Edits to a nanobody designed against an anti-sigma factor antagonist

The target is an anti-sigma factor antagonist with the sequence: MTDPTLTATRRTHAGGATVLAVAGELDHHTAPELTRLIQEEPFGPALPVLIDLSGLTYCDSTGITVLIGADRQAREAGAPLVLVGVTADQMHVFRIIGLDQLFTFQPTVEDAIEALRA

The starting binder, a nanobody numbered sequentially rather than by an antibody scheme, is: QVQLQESGGGLVQAGGSLRLSCAASGNTRGILDMGWYRQAPGKEREFVAGIDPFGRTEYADSVKGRFTISRDNAKNTVYLQMNSLKPEDTAVYYCAVTRIDLEGGGEEIVYWGQGTQVTVSS

Co-folded model of the target and the binder:
């Protein structure tokens, strides 16, 4: 087994939300792996999806494009989508680009689950 | 949808300095990478320097150590400080900006400025 520069995994959190956990480098070379995982996800109104970015060590414009694609897929399906674990430095960049108004953000998976109940 | 306005070009003697500016206006949400390219007479347009939204920079080998790219995100402006200029740096310099369409389908579009002439005399 090779040591990938990106690890993208899917798990179900207690309460039914899907967590897509991303660790490592999200760039042109690794974006297809995350894209595949998002495309395979069954988005729906009662199927919240959390993308956990707390393990993300590098992201470029291709990685941002993948996240925007996930948001579009969720919106088309009426599914809640939340980005989790974005660092303050990453959030600063996201605000510059205008992504702060596009995505819903929470600090942790637990925060996201609690917000979805409200 | 994005308009790019370059400035700062001109005629300078070898060893001199110039600072190029490029301001983006219009629909500036979704701007990602910003950069500079140049085209000398009879040659292909070539990469000079780039800077991403995270502030990471990249330079062509021919300009490393002499040119510095920076950006002011509040003004949507990218700069190129060109020091120790050589006659070989003579070219039309073009600003380039990559934008992703946040309102539509998420496609990336590259916008180009009109170009600014830099002439370095010996």
């Amino acid at each position: 087994m090779t040591d990938p520069t990106l690890t993208a995994t899917r798990r179900t959190h207690a309460g039914g939300a899907t967590v897509l956990a991303v660790a490592g480098e999200l760039d042109h070379h690794t974006a297809p792996e995350l894209t595949r995982l998002i495309q395979e996800e069954p988005f729906g109104p009662a199927l919240p999806v959390l993308i956990d970015l707390s393990g993300l060590t590098y992201c470029d414009s291709t990685g941002i494009t993948v996240l925007i694609g996930a948001d579009r897929q969720a919106r088309e399906a009426g599914a809640p989508l939340v980005l989790v674990g974005v660092t303050a430095d990453q959030m600063h960049v996201f605000r510059i680009i205008g992504l702060d108004q596009l995505f819903t953000f929470q600090p942790t998976v637990e925060d996201a689950i609690e917000a979805l109940r409200a | 949808q994005v308009q790019l306005q370059e400035s700062g070009g001109g005629l300078v003697q070898a060893g001199g300095s110039l600072r190029l500016s490029c301001a983006a206006s219009g629909n500036t949400r979704g701007i990602l990478d910003m950069g500079w390219y140049r085209q000398a007479p009879g040659k292909e347009r070539e990469f000079v320097a780039g800077i991403d939204p995270f502030g990471r920079t990249e330079y062509a080998d021919s300009v490393k150590g002499r040119f510095t790219i920076s950006r002011d995100n509040a003004k949507n402006t990218v700069y190129l400080q060109m020091n120790s200029l050589k006659p070989e740096d003579t070219a039309v310099y073009y600003c380039a900006v990559t934008r992703i369409d946040l309102e539509g389908g998420g496609e990336e579009i590259v916008y180009w400025g009109q170009g600014t002439q830099v002439t370095v005399s010996s």

All structures and binding effects here are model predictions, and experiments might show something different.

The first mutant changes binder Gly106 to Tyr in CDR3, where the glycine only grazes target Ile68 and Arg72. Computed binding goes up. The tyrosine lies against both of these helix residues, probably covering surface that glycine, lacking a side chain, leaves open. This mutant becomes the parent sequence, on which further edits are made.

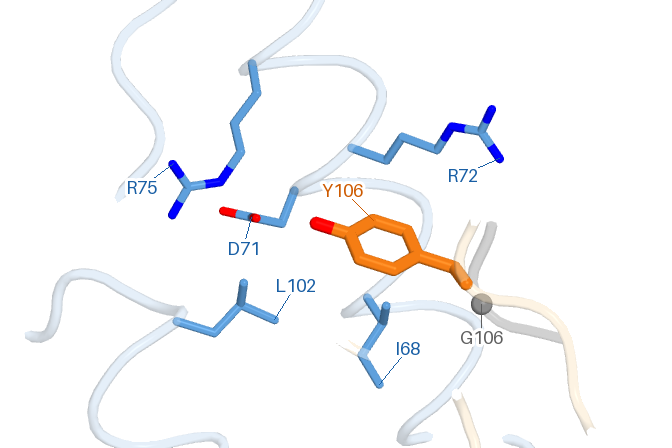
Binder Gly106 to Tyr, with the old residue gray, the new side chain orange, and target Ile68, Asp71, Arg72, Arg75 and Leu102 blue. Only one of the repeated predictions is pictured each time, with dashes for its possible hydrogen bonds; some don't hold up in repeat predictions, and the text doesn't count them.

The next mutant combines binder Arg29 to Val in CDR1, Arg56 to Phe in CDR2 and Leu102 to Ile in CDR3. Arg29 hydrogen-bonds to the backbone of target Gly98, Arg56 to target Tyr58 and the Cys59 backbone, and the leucine rests on target Leu99. Computed binding goes down sharply. The new residues still touch target Gly98, Tyr58 and Leu99, but the arginines' hydrogen bonds disappear and binder Leu32 leaves target Ile97. Any of these losses could contribute.

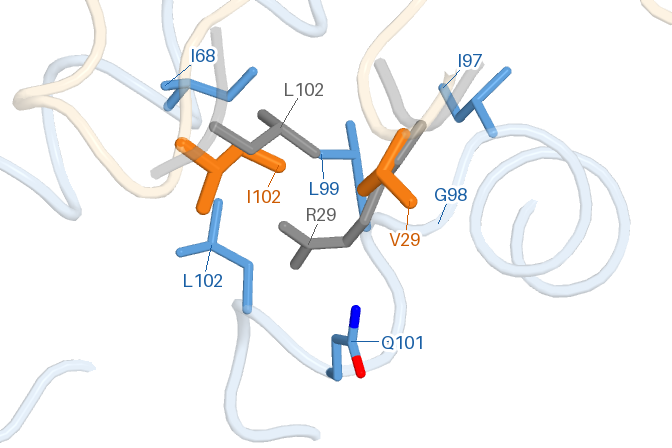
Binder Leu102 to Ile and Arg29 to Val, with target Ile97, Gly98 and Leu99.

In CDR1, binder Ile31 to Gln is paired with Asp33 to Tyr. Ile31 has only marginal contact with target Ile97, while Asp33 hydrogen-bonds to target Ser61. Here computed binding goes down by a wide margin. Gln31 stays peripheral, Tyr33 loses the bond, and binder Leu32 and Arg56 let go of target Ile97 and Cys59, respectively. A bulky ring may fit poorly beside Ser61, although the edits are not tested separately.

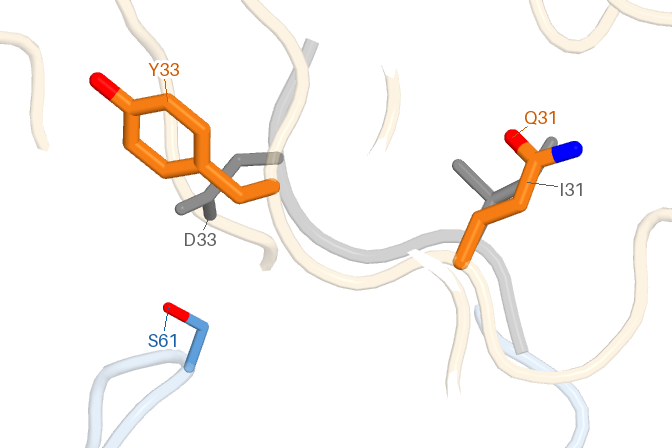
Binder Asp33 to Tyr and Ile31 to Gln, with target Ser61.

Binder Phe54 to Leu replaces a CDR2 ring that sits against target Cys59, Asp60, Ile64 and Val93. Computed binding goes down steeply. Leucine reaches only Val93, which suggests that hydrophobicity is not enough and that a broad ring is needed to span the target's loop and helices here.

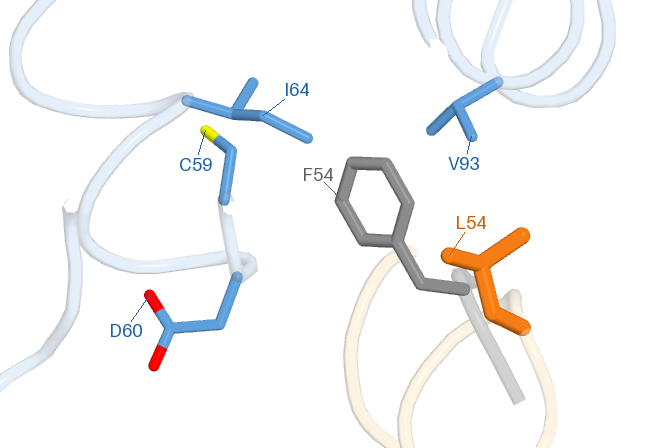
Binder Phe54 to Leu, with target Cys59, Asp60, Ile64 and Val93.

Binder Ile31 to Tyr and Leu32 to His are made together. Ile31 skims target Ile97, and Leu32 lies against both Ser61 and Ile97 of the target. With this pair, computed binding goes far down. Tyr31 settles on Ile97, but His32 has no lasting contact, binder Arg29 loses its backbone bond, and binder Phe54 parts from target Asp60 and Ile64. The more polar histidine may be a poor substitute beside the hydrophobic Ile97.

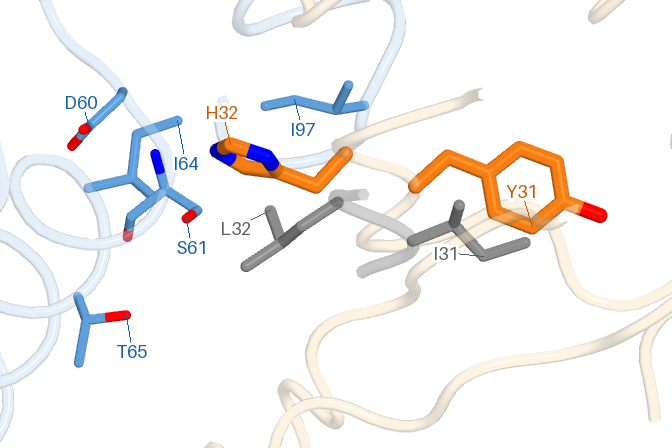
Binder Leu32 to His and Ile31 to Tyr, with target Ser61, Ile64 and Ile97.

Another mutant carries binder Gly30 to Arg and Leu102 to Phe. Gly30 makes a backbone-to-backbone hydrogen bond with target Ile97, and the leucine contacts target Leu99. Computed binding goes down greatly. Arg30 keeps the bond and reaches Leu99, and Phe102 adds contact with target Leu102, yet binder Leu32 comes off Ile97. Replacing the flexible glycine may distort CDR1, but the contacts do not establish this.

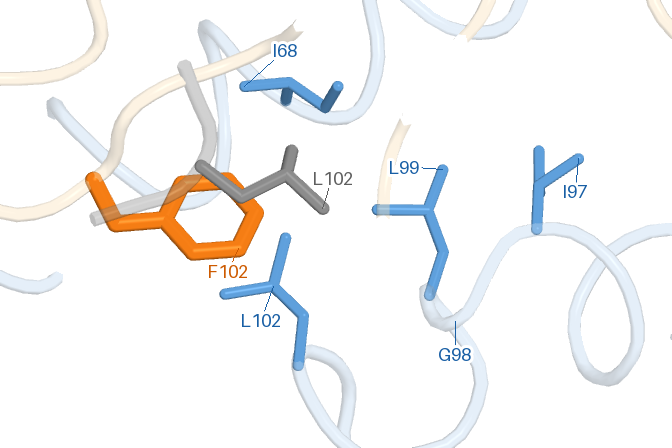
Binder Leu102 to Phe, with target Ile68, Leu99 and Leu102.

Binder Arg29 to Gly, Leu32 to Ile and Arg56 to Ser follow. On the target, the old residues engage Gly98, Ser61 with Ile97, and Tyr58 with Cys59, respectively. Computed binding goes down. Ile32 keeps the leucine's partners and Ser56 still bonds to Tyr58, so the lost hydrogen bonds to the Gly98 and Cys59 backbones are the likelier cause.

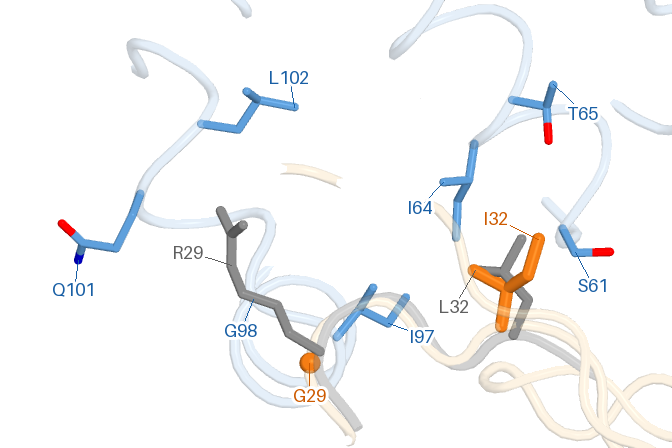
Binder Leu32 to Ile and Arg29 to Gly, with target Ser61, Ile97 and Gly98.

Binder Arg56 to Val comes with Ile100 to Val in CDR3. Arg56 bonds to target Tyr58 and Cys59, and Ile100 rests on target Thr65 and Ile68. In this mutant computed binding goes up. Val56 retains only nonpolar contact with Tyr58, and Val100 only Ile68. Elsewhere, binder Gly105 loses a bond to target Arg72, while binder Asp52 gains one to the backbone of target Ser61. The smaller side chains may let the loops settle differently, though neither can be credited alone. Both edits enter the parent sequence.

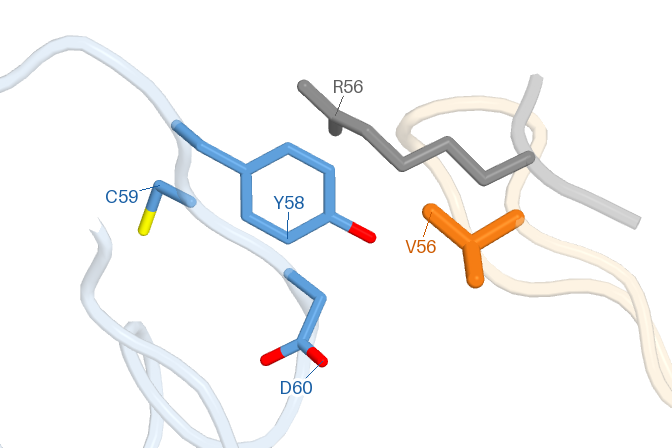
Binder Arg56 to Val, with target Tyr58, Cys59 and Asp60.

Binder Gly105 to Thr alters a CDR3 residue that just brushes target Arg72. Computed binding is essentially unchanged, and the edit is not kept. Thr105 engages Arg72 no better, as might be expected at the rim of an interface. A new bond from binder Glu108 to target Thr65 may offset lost contact between binder Tyr106 and target Leu102.

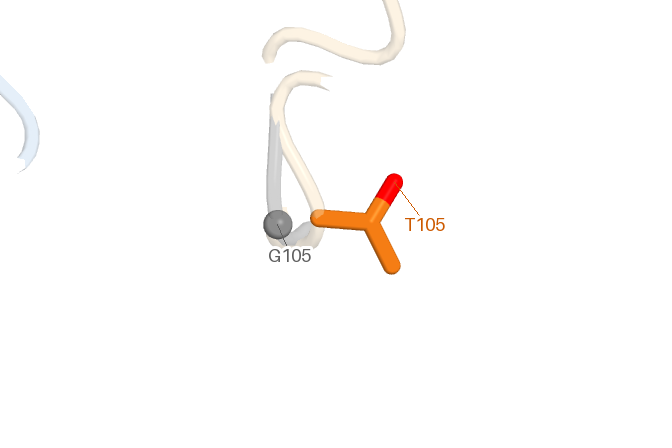
Binder Gly105 to Thr, with no target residue near enough to draw.

The next edits are binder Ile31 to Met, Leu102 to Met and Tyr106 to Glu. Ile31 grazes target Ile97, and the leucine touches target Gly98 and Leu99. Tyr106 now lies across target Ile68, Arg72 and Leu102 and hydrogen-bonds to target Asp71 and Arg75. Computed binding goes down heavily. The methionines alter contacts little, whereas Glu106 forms a salt bridge with Arg75 but gives up much of the ring's packing and brings negative charge near Asp71. Those costs probably outweigh the salt bridge.

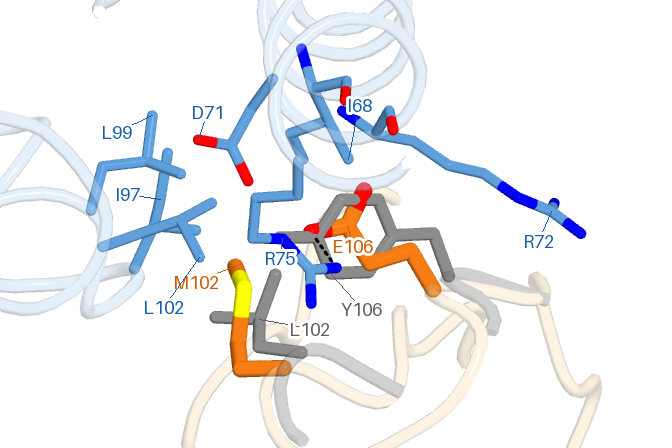
Binder Tyr106 to Glu and Leu102 to Met, with target Ile68, Asp71, Arg72, Arg75 and Leu99.

Binder Arg29 to Pro and Phe54 to Trp change the residue bonded to target Gly98 and the ring lying on target Cys59, Asp60, Ile64 and Val93. Computed binding goes a long way down. Trp54 keeps the same partners, but Pro29 loses the bond and binder Asp52 separates from target Ser61. Proline's rigidity, the missing Gly98 bond or tryptophan's bulk could each be responsible.

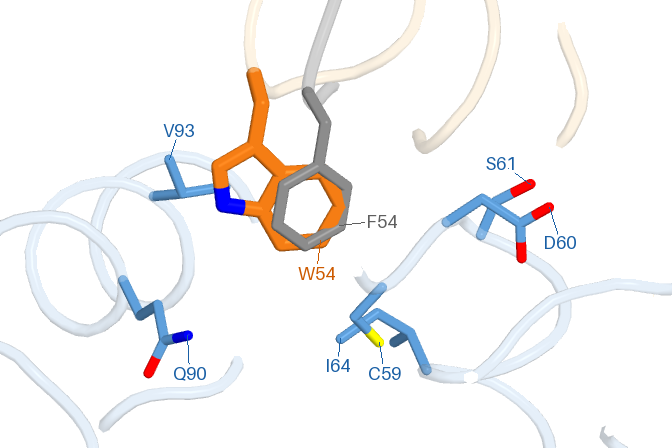
Binder Phe54 to Trp, with target Cys59, Asp60, Ile64 and Val93.

Binder Asp52 to Ser replaces a CDR2 residue that bonds to the backbone of target Ser61 and sits near the like charge of target Asp60. On this edit alone, computed binding goes down sharply. Ser52 touches Asp60 and leaves Ser61, while binder Phe54 trades Asp60 for target Gln90 and Phe94. The aspartate may help position CDR2 in a way that matters more than any charge repulsion.

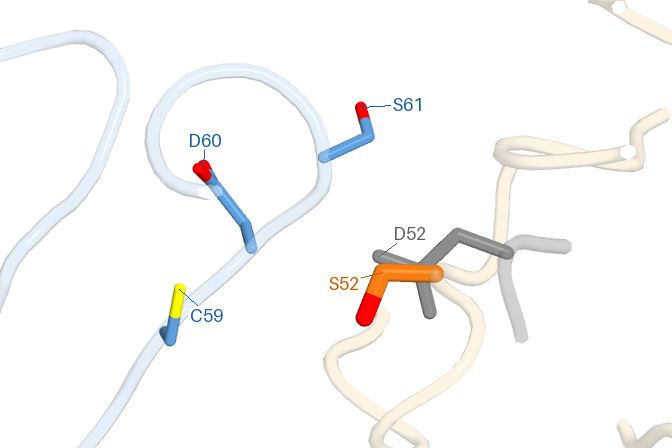
Binder Asp52 to Ser, with target Cys59, Asp60 and Ser61.

A further CDR2 mutant combines binder Phe54 to Tyr, Val56 to Arg and Thr57 to Ala. Phe54 touches target Cys59, Asp60, Ile64 and Val93, Val56 touches target Tyr58, and Thr57 has no consistent partner. Computed binding goes up. Tyr54 keeps the ring's contacts and adds a hydrogen bond to target Gln90, Arg56 restores the bonds to Tyr58 and the Cys59 backbone, and Ala57 stays clear. The added bonds plausibly outweigh the contact that binder Asp52 loses with target Ser61. All three edits join the parent sequence.

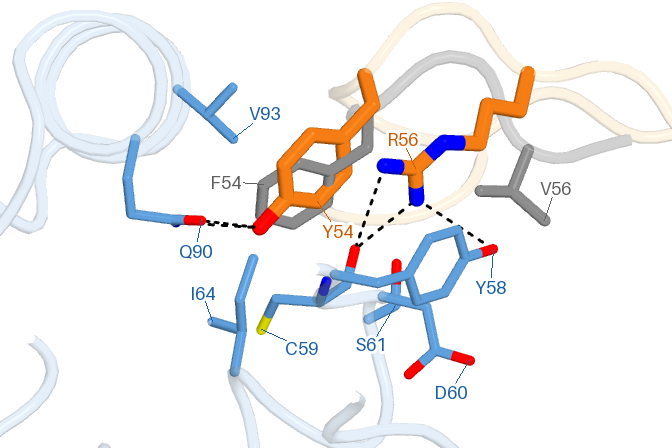
Binder Phe54 to Tyr and Val56 to Arg, with target Tyr58, Cys59, Gln90 and Val93.

Binder Tyr54 to Lys exchanges the ring that links target Cys59, Asp60 and Ile64 with target Gln90 and Val93. Computed binding goes down steeply. Only Val93 stays in contact, probably because a slender, charged chain cannot cover this largely nonpolar patch.

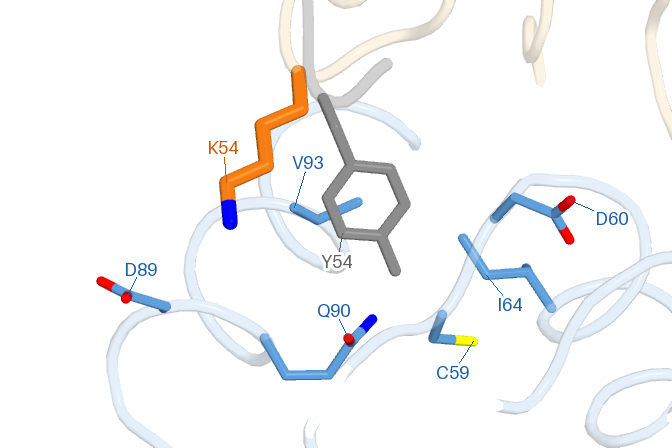
Binder Tyr54 to Lys, with target Ile64, Asp89, Gln90 and Val93.

Binder Arg99 to Leu and Ile109 to Tyr affect CDR3 residues with no persistent target contact. Computed binding holds about level, and the parent sequence is retained. Neither new side chain engages the target, which likely explains the tolerance.

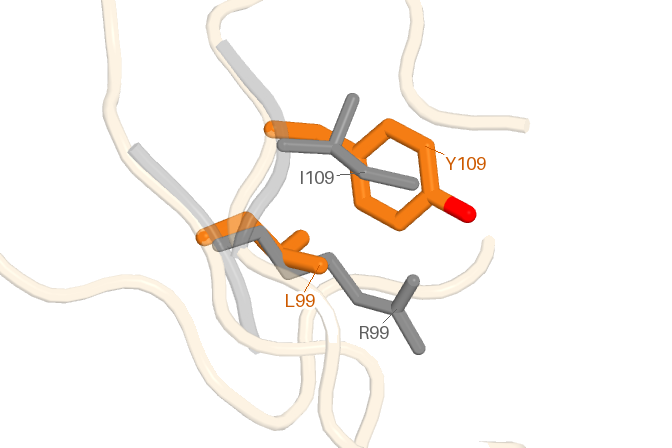
Binder Arg99 to Leu and Ile109 to Tyr, with no target residue close enough to show.

Binder Arg29 to Tyr and Gly30 to Ala are combined with Glu108 to Tyr in CDR3. Arg29 and Gly30 bond to the target backbone at Gly98 and Ile97, and Glu108 lightly touches target Thr65. Computed binding goes down by a large amount. The backbone bonds persist, Tyr29 rests on Gly98 and Tyr108 on Thr65, so the contacts do not explain the loss.

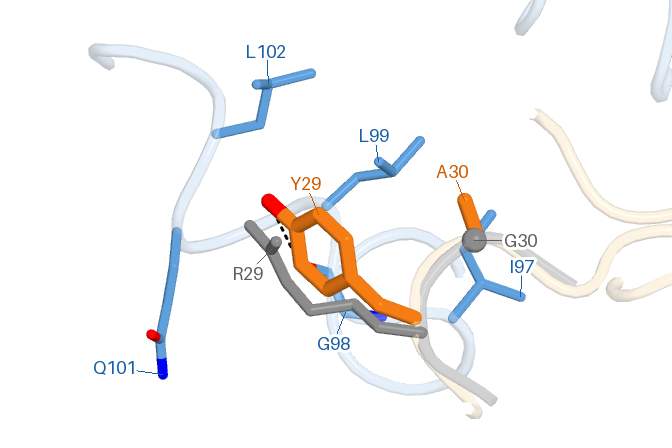
Binder Arg29 to Tyr and Gly30 to Ala, with target Ile97, Gly98 and Leu99.

Binder Tyr54 to Asp again replaces the ring that lies between target Cys59 and Val93 and bonds to target Gln90. Computed binding goes far down. Asp54 keeps only Val93, and binder Arg56 loses its bond to Cys59. Aspartate is probably too short and polar, and nearby target Asp60 may repel it.

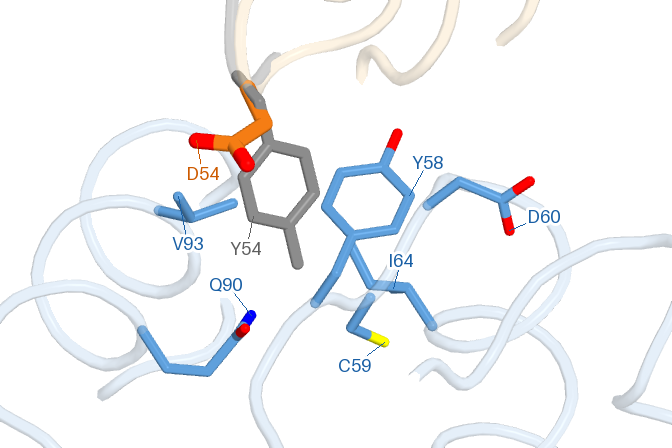
Binder Tyr54 to Asp, with target Cys59, Asp60, Gln90 and Val93.

Binder Leu32 to Ile is now made alone, at a residue touching target Ser61 and Ile97. Computed binding scarcely moves, and leucine stays in the parent sequence. Isoleucine keeps both partners, suggesting that either aliphatic side chain serves and that the earlier loss with Ile32 arose from the accompanying arginine edits.

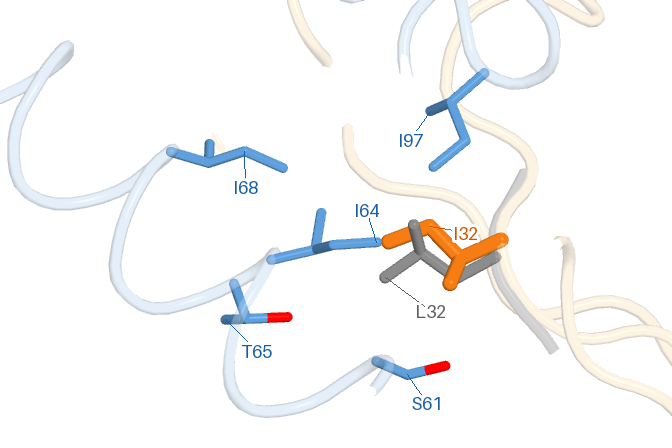
Binder Leu32 to Ile, with target Ser61, Ile64 and Ile97.

Binder Pro53 to Ala in CDR2 is paired with Leu102 to Phe. The proline touches target Ile97, and the leucine target Ile68 and Leu99. Computed binding stays about the same, and neither edit is kept. Ala53 still meets Ile97, while Phe102 lies on target Gly98, Leu99 and Leu102. The ring appears tolerated, which points to Gly30 to Arg as the likelier problem in the earlier Phe102 mutant.

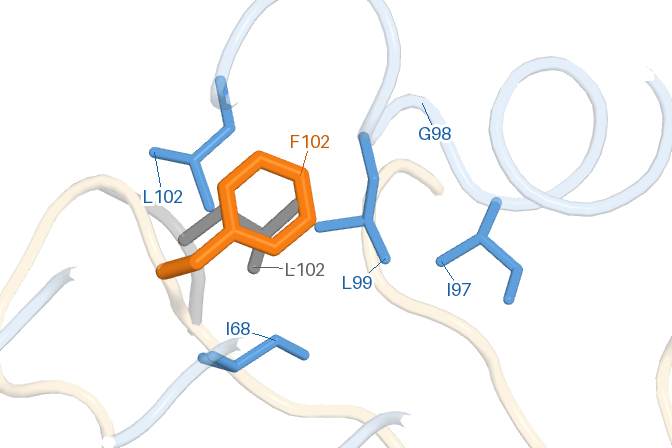
Binder Leu102 to Phe, with target Ile68, Gly98, Leu99 and Leu102.

The best design overall carries Phe54 to Tyr, Thr57 to Ala, Ile100 to Val and Gly106 to Tyr, with position 56 back at its original arginine. Its computed binding is far above that of the start, and its interface is confidently predicted. Its sequence is: QVQLQESGGGLVQAGGSLRLSCAASGNTRGILDMGWYRQAPGKEREFVAGIDPYGRAEYADSVKGRFTISRDNAKNTVYLQMNSLKPEDTAVYYCAVTRVDLEGGYEEIVYWGQGTQVTVSS

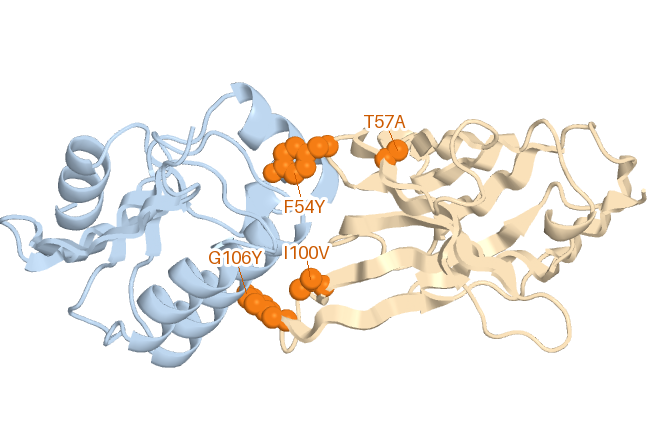
The final complex, with the target pale blue, the binder pale orange and the side chains that differ from the start as orange spheres.

Against this target, the predictions favor aromatic anchors at binder positions 54 and 106. Tyr54 spans target Cys59, Asp60, Ile64 and Val93 and bonds to Gln90, while Tyr106 covers target Ile68 and Arg72 and bonds to Asp71 and Arg75. In CDR1 they favor Arg29 and Gly30 for bonding to the target backbone at Gly98 and Ile97, leucine or isoleucine at 32, and Asp33 facing target Ser61, although most of this evidence comes from combined edits. Binder Asp52 is best retained. Arg56 suits target Tyr58 and Cys59, though valine also serves, and hydrophobic side chains at binder positions 100 and 102 suit target Ile68 and Leu99.

The predictions disfavor nonaromatic residues at binder position 54 and serine at 52. Less certainly, they also disfavor an acid at 106, histidine at 32, a bulky ring at 33, and replacement of Arg29 or Gly30.